Redesigning a minibinder against Immunity protein 26

The target is Immunity protein 26 from Pasteurellaceae, or possibly one domain of it.

Target sequence: MKKIQFKEGDLFFINDIKVGKKVFSFENKYRLGKLIYISSLFKDMIGFIPSEDTFNTIPENLNEIKFLENVIYTGNSELKNSNWKIIGYQNITNNEITLTKRRVANAIMIKDDEIRICTDDDYKKYKNQGIAGLAAVHYLLTNI

Starting binder: MKKEELFKIFEEALDEGDIENAMDYVEDKDDETPEIVVEVLEELEEKYGNNPTKKDVEAIIFN

Predicted structure:
């Protein structure tokens, strides 16, 4: 089976999510995702930001799409299987890179890079990074 | 669903580090369970914010 390649900056259409026999549908309120982080440290993990607007079908003008600042960390399976179809590309801005600033255990990270060891304040300010399962992704995207 | 079973779903999600992952434990449950889990997640966020504890979950589920 040929693996689908994807890269940071890719835009993808976030289709309905199937987990076992259950279907978690977005019911014609579909978001785009912008892939801003492919992890080298966490196996198969990606970070993406969802579009500000929802769409009932793939939009024609991708240049005007605005994205939220909430990064969702999840596995790459829906990109690999093309259920989240790659539909375009946008450059990643410096601001978007800084959105991946988060706590991972005792460190503050941006993407794969540790920028400092957590201070006591950092533990209060930054919750530990989570990795969302697919049904949790659906919940997060429908409760923005 | 029994309240004890619902609490166990959230307890397991919290042990994994993300309370939203409670949604991923509904696969083999009846069709109304996902909506019940969503309602608990929404109430937890409203009352306790982004980092609810097991005691917060217990308070919501068992009153």
């Amino acid at each position: 089976m040929k693996k689908i390649q994807f890269k940071e900056g890719d835009l993808f259409f976030i289709n309905d999510i199937k987990v076992g026999k259950k279907v978690f549908s977005f019911e014609n309120k579909y978001r785009l995702g912008k892939l801003i982080y492919i992890s080298s440290l966490f196996k198969d993990m990606i970070g993406f930001i969802p579009s500000e607007d929802t769409f009932n079908t793939i939009p024609e003008n991708l240049n005007e799409i605005k994205f939220l600042e909430n990064v969702i960390y999840t596995g790459n399976s829906e990109l690999k299987n093309s259920n989240w179809k790659i539909i375009g590309y946008q450059n990643i801005t410096n601001n978007e890179i800084t959105l991946t600033k988060r706590r991972v255990a005792n460190a503050i990270m941006i993407k794969d890079d540790e920028i400092r060891i957590c201070t006591d304040d950092d533990y209060k300010k930054y919750k530990n990074q989570g990795i969302a399962g697919l049904a949790a992704v659906h919940y997060l995207l429908t409760n923005i | 669903m029994k309240k004890e079973e619902l609490f166990k779903i959230f307890e397991e999600a919290l042990d994994e580090g993300d309370i939203e992952n409670a949604m991923d434990y509904v696969e083999d449950k009846d069709d109304e369970t996902p909506e019940i889990v969503v309602e608990v997640l929404e109430e937890l966020e409203e009352k306790y914010g982004n980092n609810p504890t097991k005691k917060d979950v217990e308070a919501i589920i068992f009153n």

Every structure and outcome here is a computed view of the interface, and none is a lab result.

The first round tries E20F in the binder's second helix, where Glu20 rests against the target's Tyr139 and Leu140. The variant is predicted to be a weaker binder and is dropped. With Phe20, the binder cannot be placed on the target reliably. Despite its hydrophobic neighbours, this position may prefer an acid to a rigid ring.

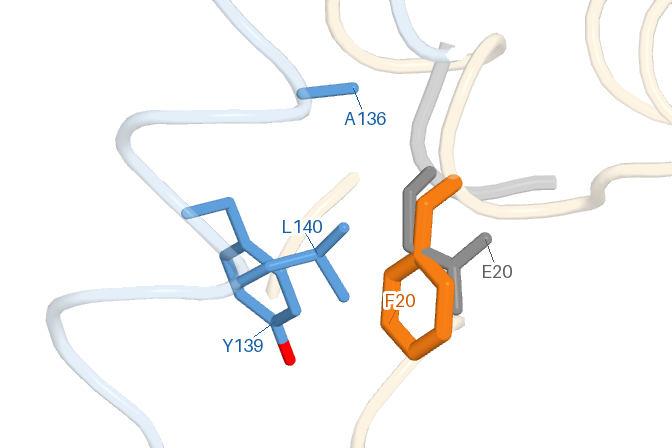
E20F beside target Ala136, Tyr139 and Leu140, with the old side chain in gray, the new one in orange and target residues in blue. Dashes in these pictures mark polar contacts in a single prediction; the description keeps to bonds found in a majority of the models.

Round two tries V26A in the same helix, where Val26 only grazes the target's Lys22 and Phe24. Predicted affinity stays about level with the starting design, so valine remains. Ala26 makes no lasting contact, and gains at binder Glu20 and Asn21 may offset losses at Glu27 and Lys29.

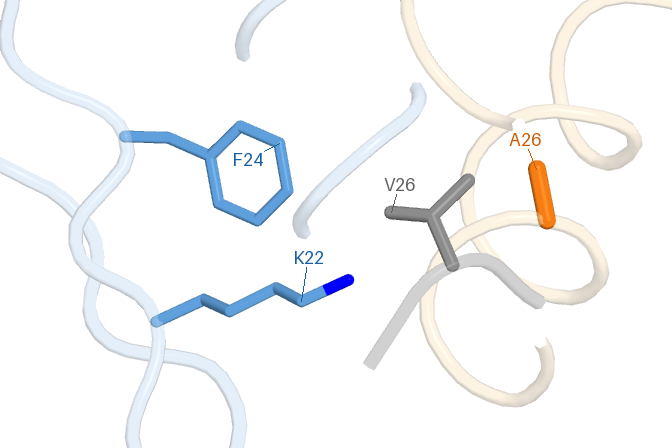
V26A beside target Lys22 and Phe24.

Round three pairs M23V with P34F. Met23, in the second helix, touches the target's Phe24, Ala135 and Tyr139, while Pro34, in the third, touches its Lys22. Together the replacements are predicted to help binding, and both are carried forward. Val23 sits against target Ala135, Ala136 and Tyr139, Phe34 takes over the contact with Phe24, and binder Glu27 gains a hydrogen bond to the Ala135 backbone. Pairing the two aromatic rings may help, but neither replacement can be credited alone.

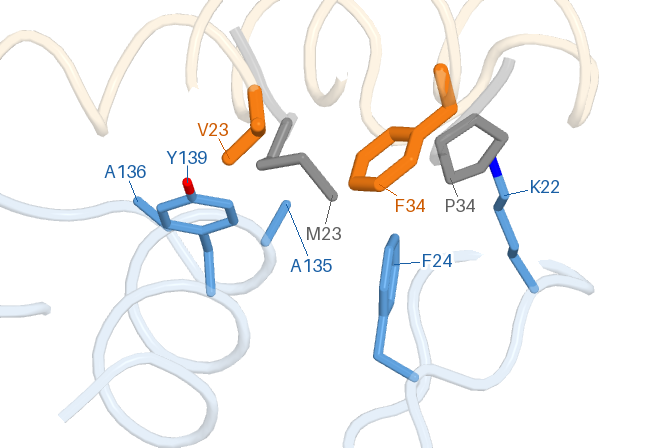
M23V and P34F with target Lys22, Phe24, Ala135, Ala136 and Tyr139.

Round four makes G17Y in a binder loop, where the Gly17 backbone hydrogen-bonds to target Lys127. The variant is modelled as a poorer binder and is set aside. Tyr17 loses that bond and merely brushes target Asn128, Gly130 and Ile131. The loop may need a backbone shape that comes most easily to glycine.

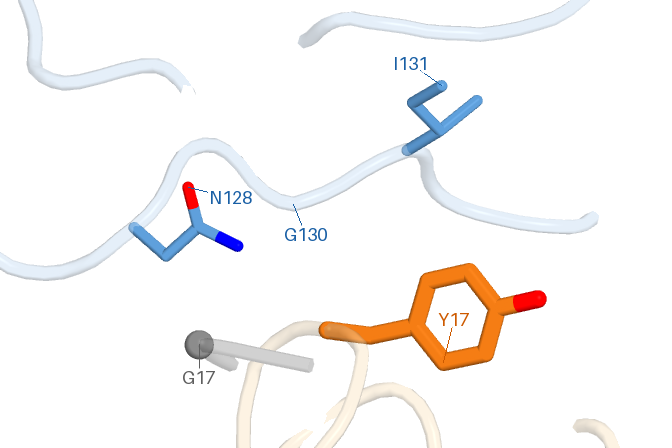
G17Y beside target Asn128, Gly130 and Ile131.

Round five tries D24M. Asp24, in the binder's second helix, hydrogen-bonds to the backbone of target Gly133, Ala135 and Ala136. Predicted affinity sinks far below the best design so far, and no dependable binding position emerges. The aspartate probably caps the start of a target helix, accepting bonds from exposed backbone NH groups, a job methionine is poorly equipped for.

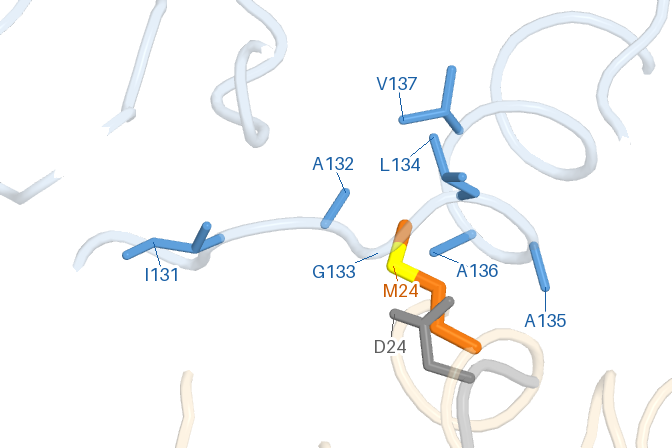
D24M laid onto the earlier design's pose, with target residues Ile131 through Val137.

Round six makes E42L in the third helix, where Glu42 just reaches target Tyr139. The replacement is predicted to be roughly neutral for binding and is not kept. Leu42 only skims target Tyr139 and Asn143, probably too lightly for its hydrophobic surface to matter.

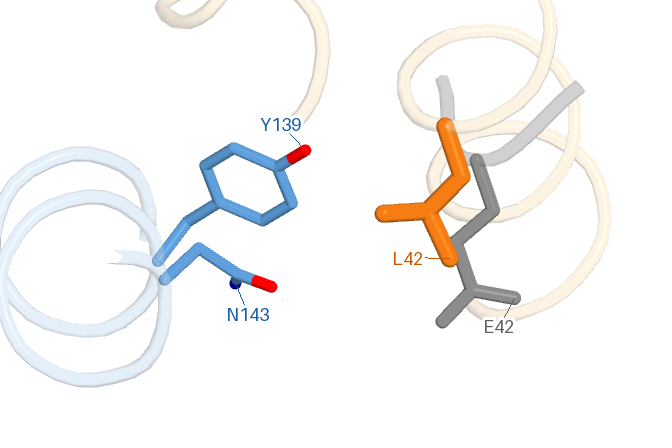
E42L beside target Tyr139 and Asn143.

Round seven tries G17D, returning to the loop glycine whose backbone bonds to target Lys127. The variant comes out as a weaker binder in the prediction, so Gly17 stays. Asp17 forms a salt bridge with target Arg103 and touches Asn128, but neighbouring binder Asp18 loses its salt bridge to Lys127 and its hydrogen bond to the target's Gly130 backbone. As with tyrosine, adding a side chain seems to unsettle the loop.

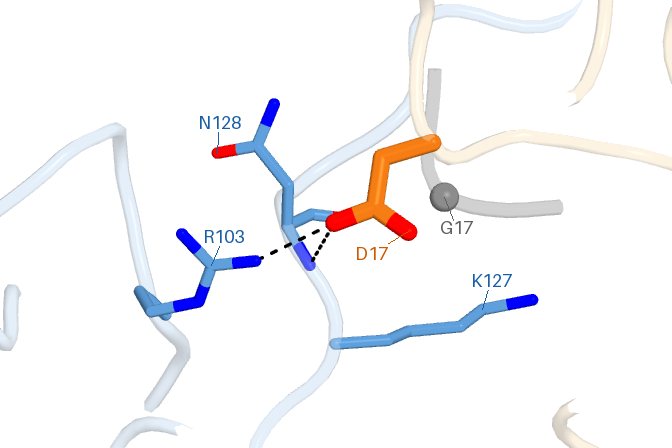
G17D with target Arg103, Lys127 and Asn128.

Round eight shortens a binder loop residue with E27D. Glu27 lies against target Val19 and hydrogen-bonds to the Ala135 backbone. Affinity is expected to stay about level with the best design so far, which is retained. Asp27 keeps the Val19 contact without the hydrogen bond, suggesting that the bond is worth little overall.

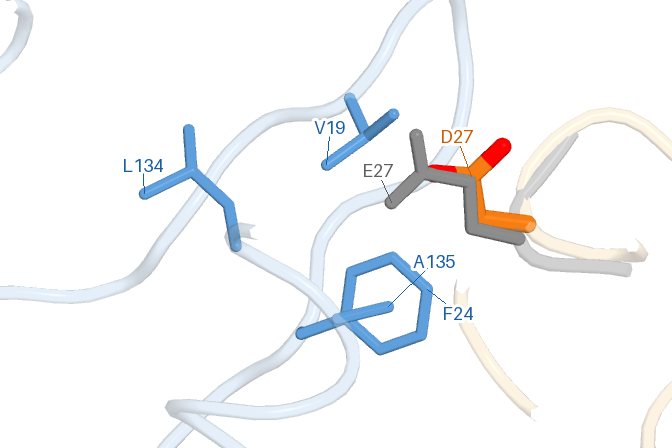
E27D with target Val19, Phe24, Leu134 and Ala135.

Round nine combines N21E and V23T in the second helix. Asn21 hydrogen-bonds to the backbone of target Ile131, and Val23 nestles against target Ala135, Ala136 and Tyr139. The pair is predicted to be very harmful to binding, leaving no trustworthy arrangement of the complex. Glutamate lacks asparagine's side-chain hydrogen-bond donor, and threonine brings a hydroxyl to a hydrophobic patch. Either or both could be responsible.

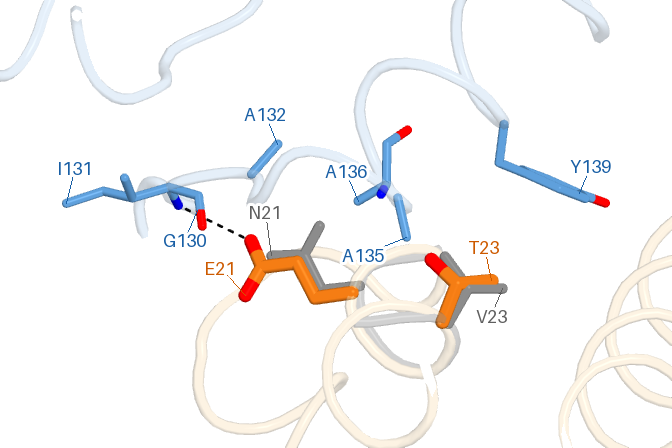
N21E and V23T with target Gly130, Ile131, Ala132, Ala135, Ala136 and Tyr139.

Round ten tries E27A, trimming the glutamate that touches target Val19 and bonds to the Ala135 backbone. The variant is modelled as an improved binder and becomes the best design so far. Ala27 keeps only the Val19 contact. Since aspartate brings no gain, the benefit may come from removing a charge beside a hydrophobic surface.

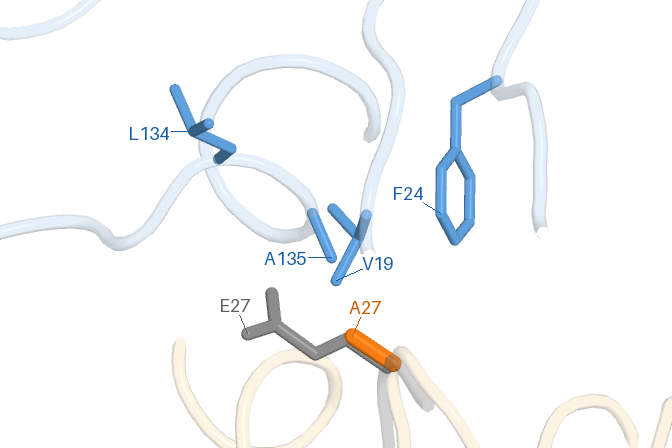
E27A with target Val19, Phe24, Leu134 and Ala135.

Round eleven makes D18Q. The binder's loop residue Asp18 has a salt bridge with target Lys127 and a hydrogen bond to the Gly130 backbone. Predicted affinity rises far above the best design so far, and the replacement is kept. Gln18 lies along target Gly130, Ile131 and Ala132, while both polar links disappear, as does binder Gly17's bond to Lys127. A longer, neutral side chain fitting along this target loop apparently outweighs those losses.

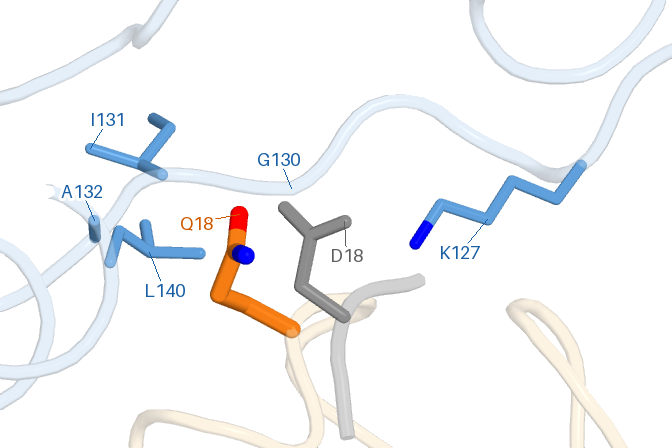
D18Q with target Lys127, Gly130, Ile131, Ala132 and Leu140.

Round twelve pairs D24T with L41I. Binder Asp24 now bonds to the backbone of target Leu134, Ala135 and Ala136, and Leu41, in the third helix, leans on target Tyr139. The combination is predicted to damage binding severely and is discarded. Ile41 still meets Tyr139, whereas Thr24 loses the hydrogen bonds and hardly reaches the target. The lost cap is the likelier cause, though this round does not separate the two.

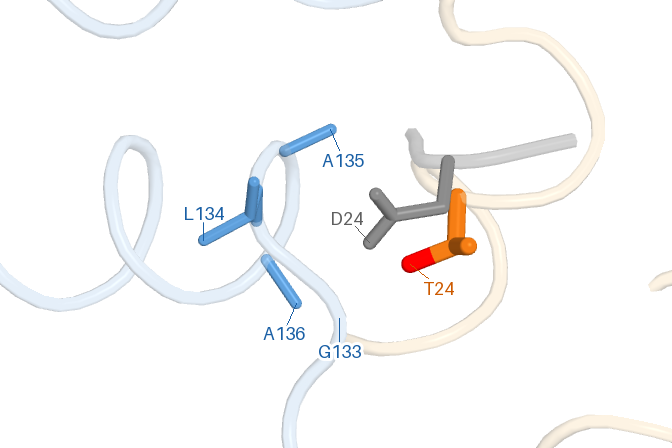
D24T with target Gly133, Leu134, Ala135 and Ala136.

Round thirteen reverses a charge with E20R, at the glutamate lying against target Tyr139 and Leu140. The variant is predicted to be a much weaker binder, so Glu20 stays. Arg20 touches the same residues, and the contacts do not explain the drop. Taken with E20F, it hints that the negative charge matters.

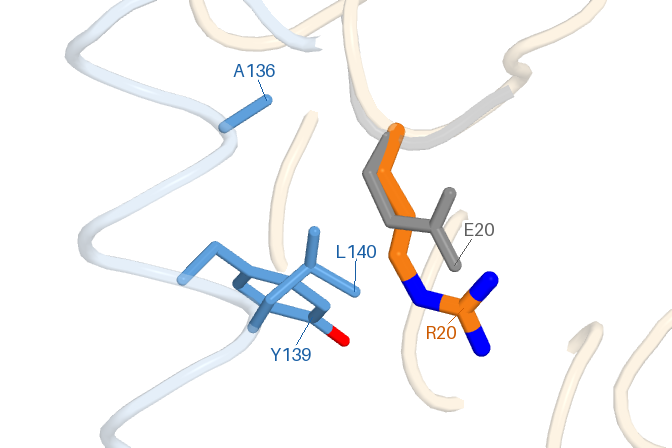
E20R beside target Ala136, Tyr139 and Leu140.

Round fourteen tries A27L, where the binder's alanine now touches target Val19 and Phe24. Computed affinity falls below the best design so far, and alanine stays. Leu27 reaches the same partners, and binder Glu20 and Glu42 even gain contacts, so no lost contact accounts for the result. The site may simply suit a small side chain.

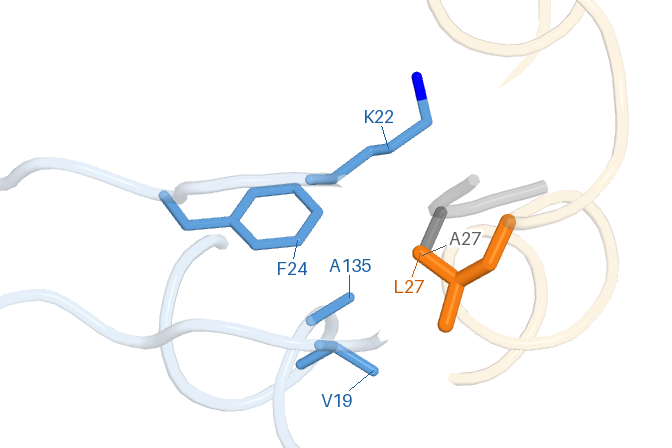
A27L with target Val19, Lys22, Phe24 and Ala135.

Round fifteen combines K29R and L41M. The backbone of binder loop residue Lys29 hydrogen-bonds to target Lys22, and Leu41 sits against target Tyr139. The pair is predicted to be strongly detrimental to binding, and the binder's placement becomes uncertain. Both replacements preserve the general chemistry, so shape may matter, but the loss cannot be assigned to either.

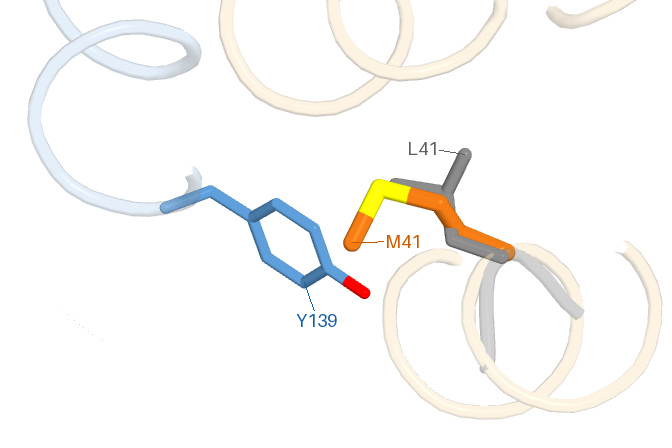
L41M laid onto the earlier design's pose, beside target Tyr139.

Round sixteen makes D24V, replacing the aspartate bonded to the backbone of target Leu134, Ala135 and Ala136. The variant is modelled as a badly compromised binder and is dropped. Val24 touches target Gly133 and Ala136, but its side chain cannot accept hydrogen bonds, and binder Ala27 loses contact with Val19. Hydrophobic contact seems a poor substitute for the cap.

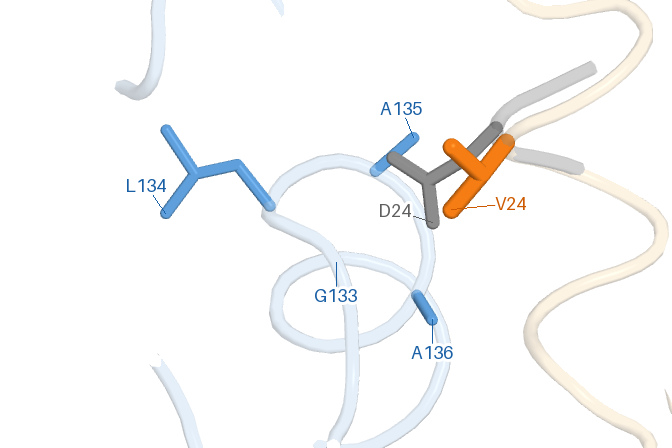
D24V with target Gly133, Leu134, Ala135 and Ala136.

Round seventeen repeats D24M, removing the same backbone-bonded aspartate from a binder that now carries Gln18 and Ala27. Predicted affinity again drops far below the best design so far. Met24 touches target Leu140 instead of the helix start, and binder Ala27 parts from Val19. The gains elsewhere apparently cannot make up for losing the aspartate.

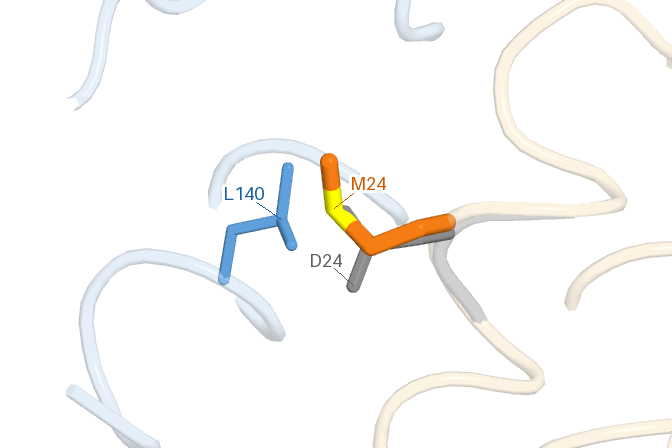
D24M beside target Leu140, with the old binder laid onto the new pose.

The best design overall carries D18Q, M23V, E27A and P34F. It is predicted to bind far better than the start, with a confidently modelled interface.

Final binder: MKKEELFKIFEEALDEGQIENAVDYVADKDDETFEIVVEVLEELEEKYGNNPTKKDVEAIIFN

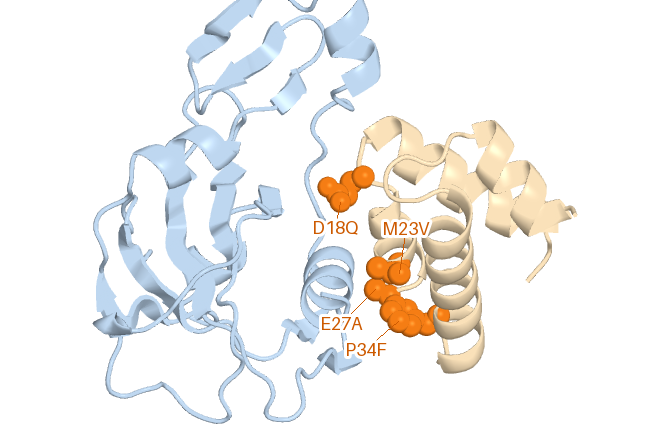
The whole final complex, with the target in pale blue, the binder in pale orange and the side chains that differ from the start as orange spheres.

Above all, the predictions favor an aspartate at binder position 24, accepting hydrogen bonds from the backbone of target Leu134, Ala135 and Ala136. Along the preceding target loop, they favor neutral polar side chains: Gln18 lies against Gly130 to Ala132, and Asn21, never changed alone, bonds to the Ile131 and Gly133 backbone.

Around this centre, the favored contacts are mostly hydrophobic. Binder Val23 covers target Ala135 and Ala136 while Phe34 meets target Phe24, a benefit seen only as a pair. A small, uncharged Ala27 fits by target Val19 and Phe24, and binder Val38 and Leu41 rest on Tyr139. Among the binder's charged residues, Glu20 lies beside target Tyr139 and Leu140, while the Lys29 backbone and a salt bridge from Asp31 hold target Lys22.

The predictions argue against replacing binder Asp24 or Gly17, putting an aromatic or positive residue at 20, or placing a bulky or acidic one at 27. They also disfavor the pairs N21E with V23T and K29R with L41M.